The target is a transglycosylase from Amycolatopsis, and the sequence used here may be just one domain of it. Its binding site is a long, mostly helical surface, where leucines and aromatic rings lie between charged and polar side chains.

Target sequence: MINLIPPEWADVETKAGRLDEVRPELLQSAADNFRGTAKRLDEHTTELNAATAPLRDGAWRGETADHFYGHVDELGDAGKKLRDRLGSAADELTSLQDQLTGLRTAVTGRVHAARTQMDKVSTDAVAAANKALAQQDMVDRGVLGATTPAKTPEAILTAAADQNAATAKAAGADVDEMLSQANDLINRSRQLIGQDPGGEFSGVKPIAAPVTQVRHRTSATSAVGGTRTVVTSGGPPTTRPPGDVEQWIEEAIKELQAAGVNVSEADIPAIWAIIEHESGGDPNAINLWDSNAAAGHPSKGLMQCIDSTFEAHKLPGHDNIYNPVDNIIAGVQYSIDRYGSIDNVPGLQSMAHGGAYQGY

The starting design was an 84-residue minibinder with three helices. Its long first helix ran along the site, while the second and third gathered around the target's Trp60, Thr64 and His67.

Starting binder: MSEIEKDYEELEEILDEKLDNLAESDVELLEDAIPTIRRLNKIKEETPDEEEFQEKADEVFEEYLKRQGMTEEEIEKLLGKRKR

Co-folded model of the target and the binder:
């Protein structure tokens, strides 16, 4: 039996098995624990507020009481921030589990398809080579009317081996890319989860420090899991930023103009149309279910940016994909870089010609 | 060991650390404060005189601050000599 499968195919099969080395059930267990702790924090925060309410009704007054109430408020705020971070971490782990499972399936399918193709090429080539061999034998024996085959058996088998080598090389490259995507997803989750919590409660503890230490305010550096210095974002915030969509667009345009970008108030209707169709005006919007999300790059915020687009197009100091102004800045810059102007966005062009919005 | 397996093991180590830290520290302040607040409400129910309650409540909060590591001197600067 002639084997026309390249010897390098074993390497492709070995690489394809590397995703079996990750254990997604451990991710589910960790996510469940984070969600359980987030639930307990929510219950404790609710109890804290309910238990404090009778005292605030004037039963306990004065400077000592006011200091206590401030401390309780900061405990509550810190508890909610940790709850939100744990929820975001759990969502990240669930997303990682789903995406690694999908990549494992895709790798298995790609390897199976390539092997099936190579087996068919091999079978067909052996049959053709045997036919050519029989034709040549008839010529060699002087059979009347016998004709020389168009290709020798050796040429037929060599061509099939070359074709199978190319098929194996292509499958190996596709597996390499899927393994790279899996590794990038693992590293993104590791960095997001591994961020120091920043001592969400450390600024609340009453140390010998003055009253200013009892207040641990939400800061831009800690609002969504420490996002300013990390290229990835976590899950969406649970609170809506103040303002409205028109105010956020106007502020984004001002920042873009200060940076030298050619955008003006004349572009407000176009930017608004994109925002309405992409997120419905929700700065906390995330799309976990489209093709970007299946590839590990969920669309986020008012203009539904993915993390890589946001990082490539943000302005300095505007580092939060869920901040409404920062998201618009990045989305508008992407649109101008890709299409030349906001008006050229494909979805807007479709609507200008009487069609449906097709995205950007 | 493959790069994917190495990076996944590092993720597992980070997850274990985070789960351990949650059990030990970041929830503790909420759990410490709730018994203090429940005690304050019980004292309110048991103490009809408003001035007596104010004094007892101040004392409970001072005890809470001591448990959080403040010295008597630090508490007096913050609360004790300026009570109203």
């Amino acid at each position: 039996m002639i084997n026309l499968i390249p010897p390098e195919w074993a390497d492709v099969e070995t690489k394809a098995g590397r995703l079996d080395e990750v254990r997604p059930e451990l991710l589910q267990s960790a996510a469940d624990n984070f969600r359980g702790t987030a639930k307990r924090l929510d219950e404790h925060t609710t109890e804290l507020n309910a238990a404090t309410a009778p005292l605030r009704d004037g039963a306990w007054r004065g400077e000592t009481a006011d200091h206590f109430y401030g401390h309780v408020d900061e405990l509550g705020d810190a508890g909610k921030k940790l709850r939100d971070r744990l929820g975001s971490a759990a969502d990240e782990l669930t997303s990682l589990q789903d995406q690694l499972t999908g990549l494992r399936t895709a790798v298995t399918g790609r390897v199976h398809a390539a092997r099936t193709q190579m087996d068919k090429v091999s079978t067909d080539a052996v049959a053709a080579a045997n036919k050519a061999l029989a034709q040549q034998d008839m010529v060699d024996r002087g059979v009347l009317g016998a004709t020389t085959p168009a290709k020798t058996p050796e040429a037929i088998l060599t061509a099939a081996a070359d074709q199978n080598a190319a098929t194996a090389k292509a499958a190996g490259a596709d597996v390499d890319e899927m393994l790279s995507q899996a590794n990038d997803l693992i590293n993104r989750s590791r960095q997001l989860i591994g961020q120091d919590p920043g001592g969400e409660f450390s600024g609340v503890k009453p140390i010998a420090a003055p009253v200013t230490q009892v207040r641990h305010r939400t800061s831009a550096t800690s609002a969504v899991g420490g996002t300013r210095t990390v290229v990835t974002s976590g899950g969406p915030p649970t609170t809506r930023p103040p303002g409205d969509v028109e105010q956020w667009i106007e502020e984004a345009i001002k920042e873009l103009q200060a940076a030298g970008v050619n955008v003006s108030e004349a572009d407000i209707p176009a930017i608004w149309a994109i925002i309405e169709h992409e997120s419905g005006g929700d700065p906390n919007a995330i799309n976990l279910w489209d093709s970007n999300a299946a590839a590990g790059h969920p669309s986020k915020g008012l203009m539904q940016c993915i993390d890589s687009t946001f990082e490539a197009h943000k302005l300095p100091g505007h580092d939060n994909i869920y901040n409404p102004v920062d998201n618009i800045i990045a989305g508008v810059q992407y649109s101008i870089d890709r299409y030349g102007s906001i008006d050229n966005v494909p979805g807007l062009q479709s609507m200008a010609h009487g069609g449906a919005y097709q995205g950007y | 060991m493959s790069e994917i397996e190495k990076d996944y093991e590092e993720l597992e180590e980070i997850l274990d650390e985070k789960l351990d830290n949650l059990a030990e520290s970041d929830v503790e302040l909420l759990e410490d404060a709730i018994p203090t607040i429940r005690r304050l409400n019980k004292i309110k129910e048991e103490t009809p005189d408003e001035e007596e309650f104010q004094e007892k409540a101040d004392e409970v909060f001072e005890e809470y601050l001591k448990r959080q590591g403040m010295t008597e001197e630090e508490i007096e600067k913050l609360l004790g000599k300026r009570k109203r």

All structures and binding outcomes here were computed, not measured. Each design was built from, and compared with, the best one so far, called the parent sequence.

The thing to know about L15T is that it left the predicted interaction with the target about the same. Leu15, in the binder's first helix, had rested against the target's Ala30, Phe34 and Leu93. The smaller, more polar threonine reached only Phe34. Giving up hydrophobic contact often has a cost, so this position apparently had some slack. The change was not kept.

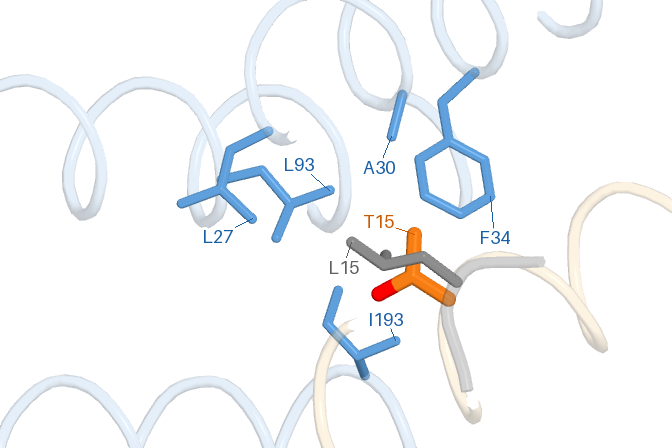
L15T beside the target's Ala30, Phe34 and Leu93, with the old side chain in gray, the new one in orange and target residues in blue. The close-ups each come from a single predicted structure, whose polar contacts are dashed; the text goes by what most predictions agree on, which may be fewer bonds.

Following I4F+Y8F, the binder was expected to hold the target about as tightly as the parent sequence did. Near the start of the first helix, Ile4 had touched the target's Leu19, Leu179 and Asn183, and phenylalanine extended that reach to Arg18, Val22 and Ile186. A turn away, Phe8 still lay against the target's Val22, Leu27 and Ile186, but without tyrosine's hydroxyl it lost the hydrogen bond to the Arg23 backbone. Gains and losses may have cancelled, and neither change was carried forward.

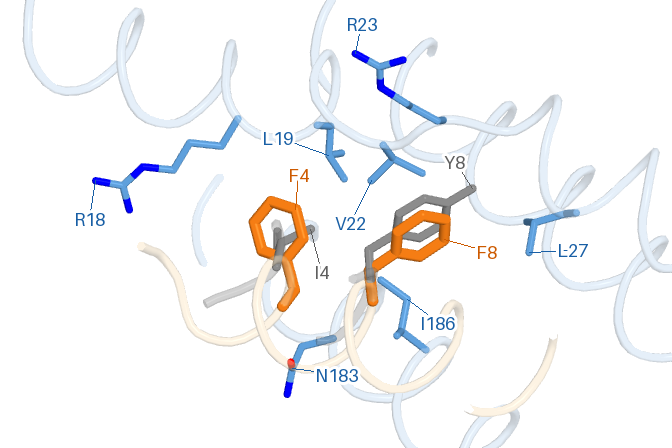
I4F+Y8F among the target's Arg18, Leu19, Val22, Arg23, Leu27, Asn183 and Ile186.

With L78I in place, the binder roughly matched the parent sequence in the prediction. Leu78, in the third helix, had leaned on the target's His67. Isoleucine kept that contact, also touched Ile207, and made a hydrogen bond to His67 through its own backbone. These additions brought no clear benefit, so leucine stayed.

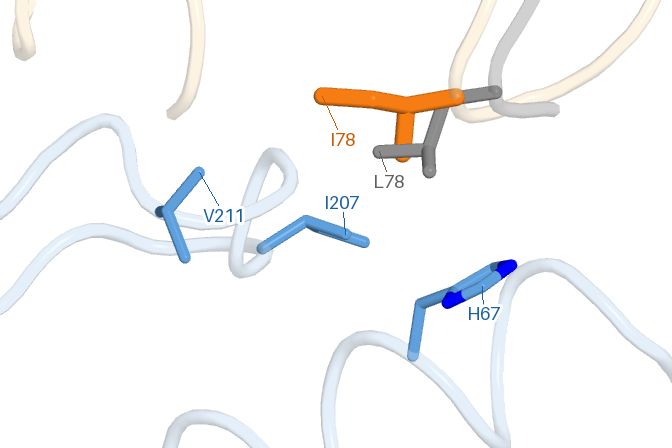
L78I near the target's His67 and Ile207.

The L15Y variant's predicted affinity stayed about level with that of the parent sequence. Tyrosine preserved the leucine's contacts with the target's Ala30, Phe34 and Leu93 and stretched to Leu27 as well. Since both a small threonine and a large ring were tolerated, side-chain size seemed to matter little here. Leu15 was retained.

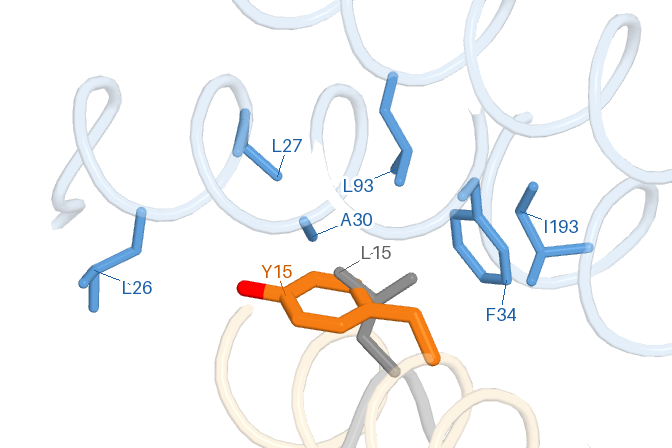
L15Y with the target's Leu27, Ala30, Phe34 and Leu93, the old binder overlaid on the new pose.

V27I also made little difference to the modelled interaction. Val27, midway along the first helix, had sat against the target's Leu41, and isoleucine's extra carbon let it touch Thr37 too. There was evidently room for a slightly longer hydrophobic group, but no clear reward, and the change was dropped.

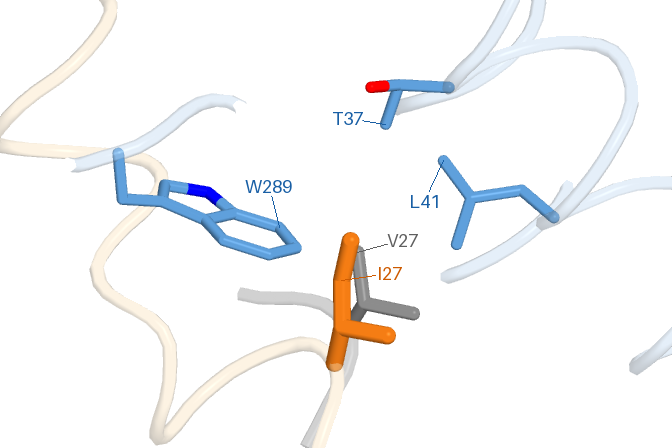
V27I next to the target's Thr37 and Leu41, the old binder overlaid on the new pose.

After L19I, the binder was predicted to bind about as tightly as before. Both side chains met the target's Ala30, Asn33 and Phe34 from the first helix. Leucine and isoleucine have the same volume and differ in where they branch, a distinction this patch seemed to ignore. The parent sequence stood.

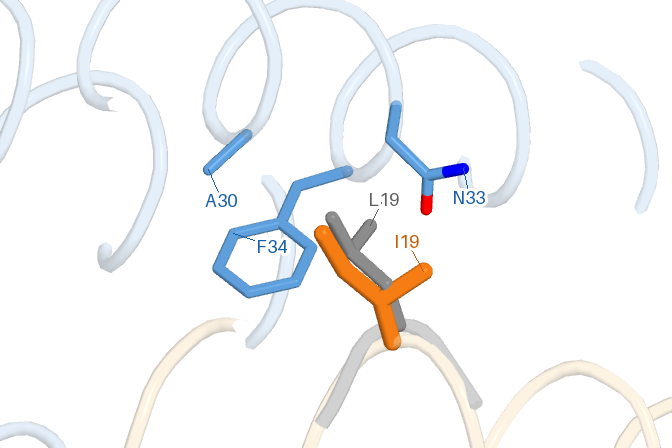
L19I facing the target's Ala30, Asn33 and Phe34.

With D26E+I37L, the binder again came out about even in the prediction. Both positions lie in the first helix. Asp26 had touched the target's Phe201, whereas the longer glutamate found no stable partner. Leu37 kept the isoleucine's contacts with the target's Leu48, Ala51 and Phe68 and added Thr52. Either both changes were minor or they offset each other, and neither was kept.

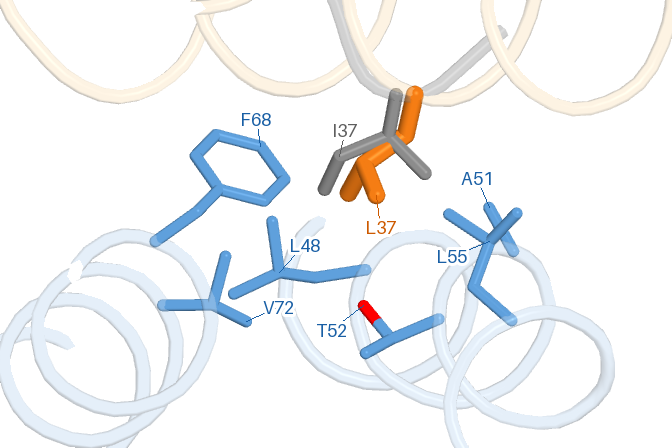
I37L among the target's Leu48, Ala51, Thr52 and Phe68.

The computed affinity of L11D+K44M fell below that of the parent sequence. Leu11, in the first helix, had packed against the target's Ser189 and Arg190, and aspartate traded that packing for a salt bridge to Arg190. At the far end of the helix, Lys44 had touched the target's Ala59, while methionine lay against Pro54 and Leu55. The binder shifted, and its Ser2, Glu3 and Glu5 lost contacts.

One plausible reading is that the salt bridge could not repay the cost of putting a charge close to the target's hydrophobic Leu27 and Ile186. The methionine may have contributed too, and both changes were discarded.

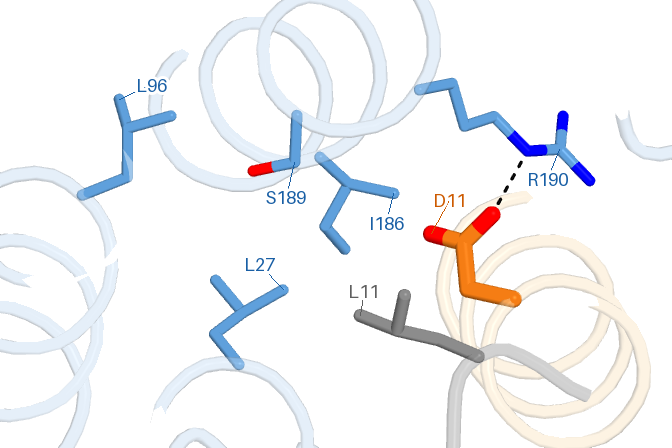
L11D near the target's Leu27, Ile186, Ser189 and Arg190.

The thing to know about I4L is that it strengthened the predicted interaction with the target. Like the isoleucine, Leu4 touched the target's Leu19 and Asn183, but it exchanged Leu179 for Arg18, Ala182 and Ile186. The binder's Leu11 also picked up Ile186, and its distant Lys44 gained a hydrogen bond to the Pro54 backbone.

Phenylalanine had reached Arg18 and Ile186 too, without a gain, although Y8F came with it. The benefit may therefore reflect leucine's particular shape, or its greater comfort in a helix compared with isoleucine. This design became the parent sequence.

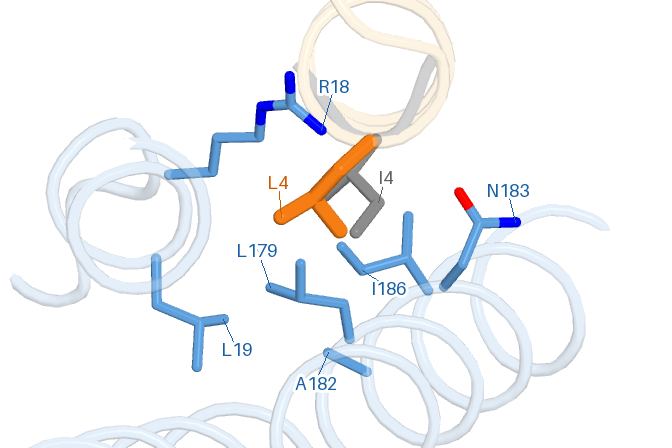
I4L with the target's Arg18, Leu19, Leu179, Ala182, Asn183 and Ile186, the old binder overlaid on the new pose.

Following E13K+E28Q, the binder was expected to bind about as tightly as its new parent sequence. Neither of these first-helix positions had a lasting contact with the target, before or after. Reversing one charge and removing another probably mattered little because neither had a partner. Both glutamates stayed.

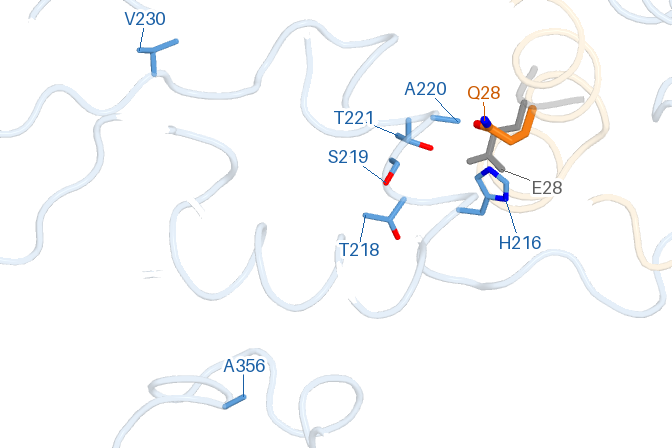
E28Q with the target's His216, Thr218, Ser219, Ala220 and Thr221.

With D20Q+D26G in place, the binder outperformed the parent sequence in the prediction. Asp20 had made no consistent contact, but the longer, neutral glutamine hydrogen-bonded to the target's Asn33 and rested against Ala220. In the parent sequence, Asp26 had touched the target's Leu82, Glu200 and Phe201 and hydrogen-bonded to the backbone of Phe201 and Ser202. Glycine only grazed Leu41, Leu82 and Phe201.

The binder settled into a different position, with its Leu19 and Ala23 meeting the target's Leu86, and its Leu30 meeting Leu41. Removing a side chain at 26 may have let the first helix sit closer to these leucines, which the longer glutamate tried earlier would not have allowed. The glutamine's new bond could equally have been responsible, since neither change was tried alone. Both were carried forward.

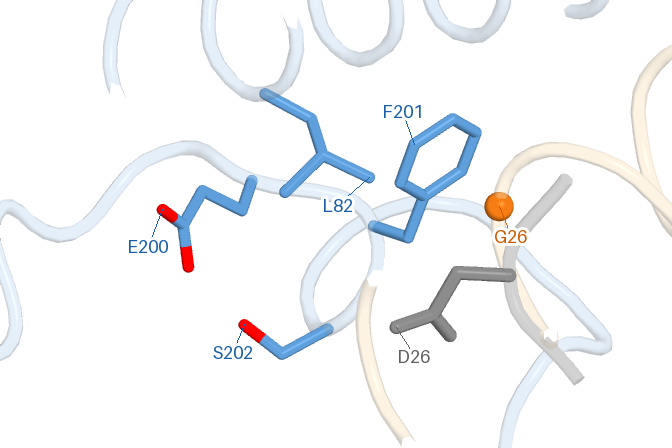
D26G beside the target's Leu82, Glu200, Phe201 and Ser202.

The L29P+Y64M variant's predicted affinity sank below that of the updated parent sequence. Pro29 still touched the target's Phe201, as leucine had, but proline cannot donate a backbone hydrogen bond and may have distorted the first helix. In the second helix, Tyr64 had both packed against and hydrogen-bonded to the target's His71, whereas methionine touched Phe68 instead. The binder's Gln20 also lost its hold on Asn33 and Ala220. Either change could explain the decline, and neither was kept.

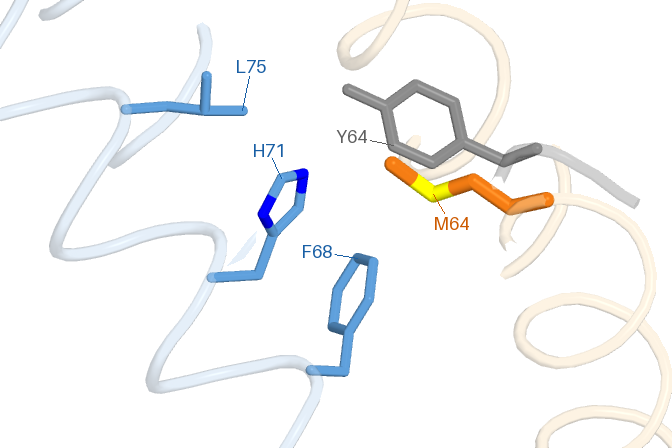
Y64M near the target's Phe68, His71 and Leu75.

L19Y+I37L weakened the modelled interaction relative to the parent sequence. By this point, Leu19 lay against the target's Phe34, Arg85 and Leu86. Tyrosine kept Phe34 but left the other two for Ile193, hydrogen-bonding to its backbone, and the binder shifted. Leu37 added the target's Thr52 just as it had before. Because I37L had appeared in a design that held level, the bulky tyrosine was the likelier cause, though the parent sequence had changed in between. Both changes were dropped.

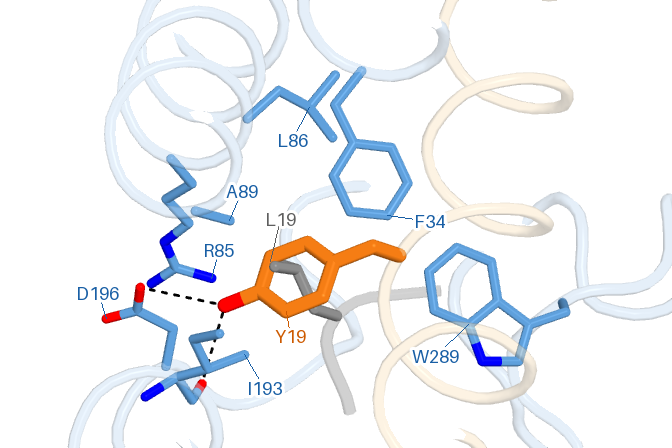
L19Y among the target's Phe34, Arg85, Leu86 and Ile193.

The best design overall was I4L+D20Q+D26G. It was predicted to bind better than the starting design, and its interface was modelled with confidence.

Final binder: MSELEKDYEELEEILDEKLQNLAESGVELLEDAIPTIRRLNKIKEETPDEEEFQEKADEVFEEYLKRQGMTEEEIEKLLGKRKR

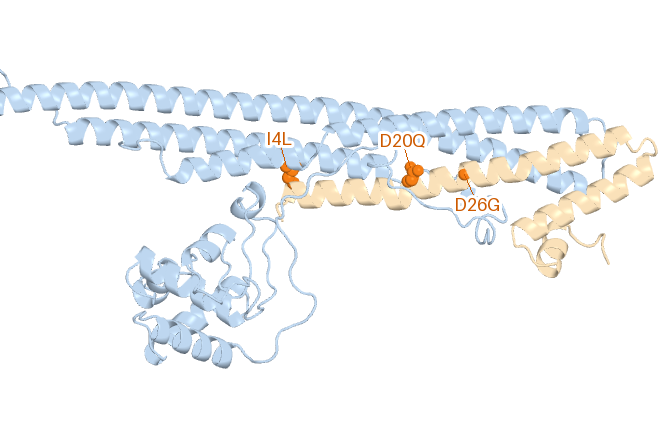
The whole final complex, with the target in pale blue, the binder in pale orange and the side chains that differ from the start as orange spheres.

For this target, the predictions favor a long helix with a mostly aliphatic face. That means leucine at binder position 4 against the target's Leu19, Ala182 and Ile186, a hydrophobic side chain at 11 beside Ile186, and a leucine-sized one at 19 against Phe34 and Leu86. They also favor glutamine at 20, reaching the target's Asn33, together with glycine at 26. Positions 15, 27 and 78 tolerated the alternatives tried, as did the charge changes at 13 and 28.

Further along, the modelled interface rested on the binder's Leu30, Ile37, Leu40, Phe53 and Phe61, which covered the target's Leu41, Leu48, Leu55, Trp60 and Phe68. Salt bridges joined the binder's Glu10, Glu31, Arg38 and Lys44 to the target's Arg190, Arg40, Glu47 and Asp57, respectively, and the binder's Tyr64 hydrogen-bonded to His71. Most of these positions were never varied, so their importance is inferred from the structure.

The predictions argue against aspartate at 11 with methionine at 44, proline at 29 with methionine at 64, and probably a large ring at 19, though each was seen only in a paired change. Simply touching more of the target was often not enough to improve predicted binding.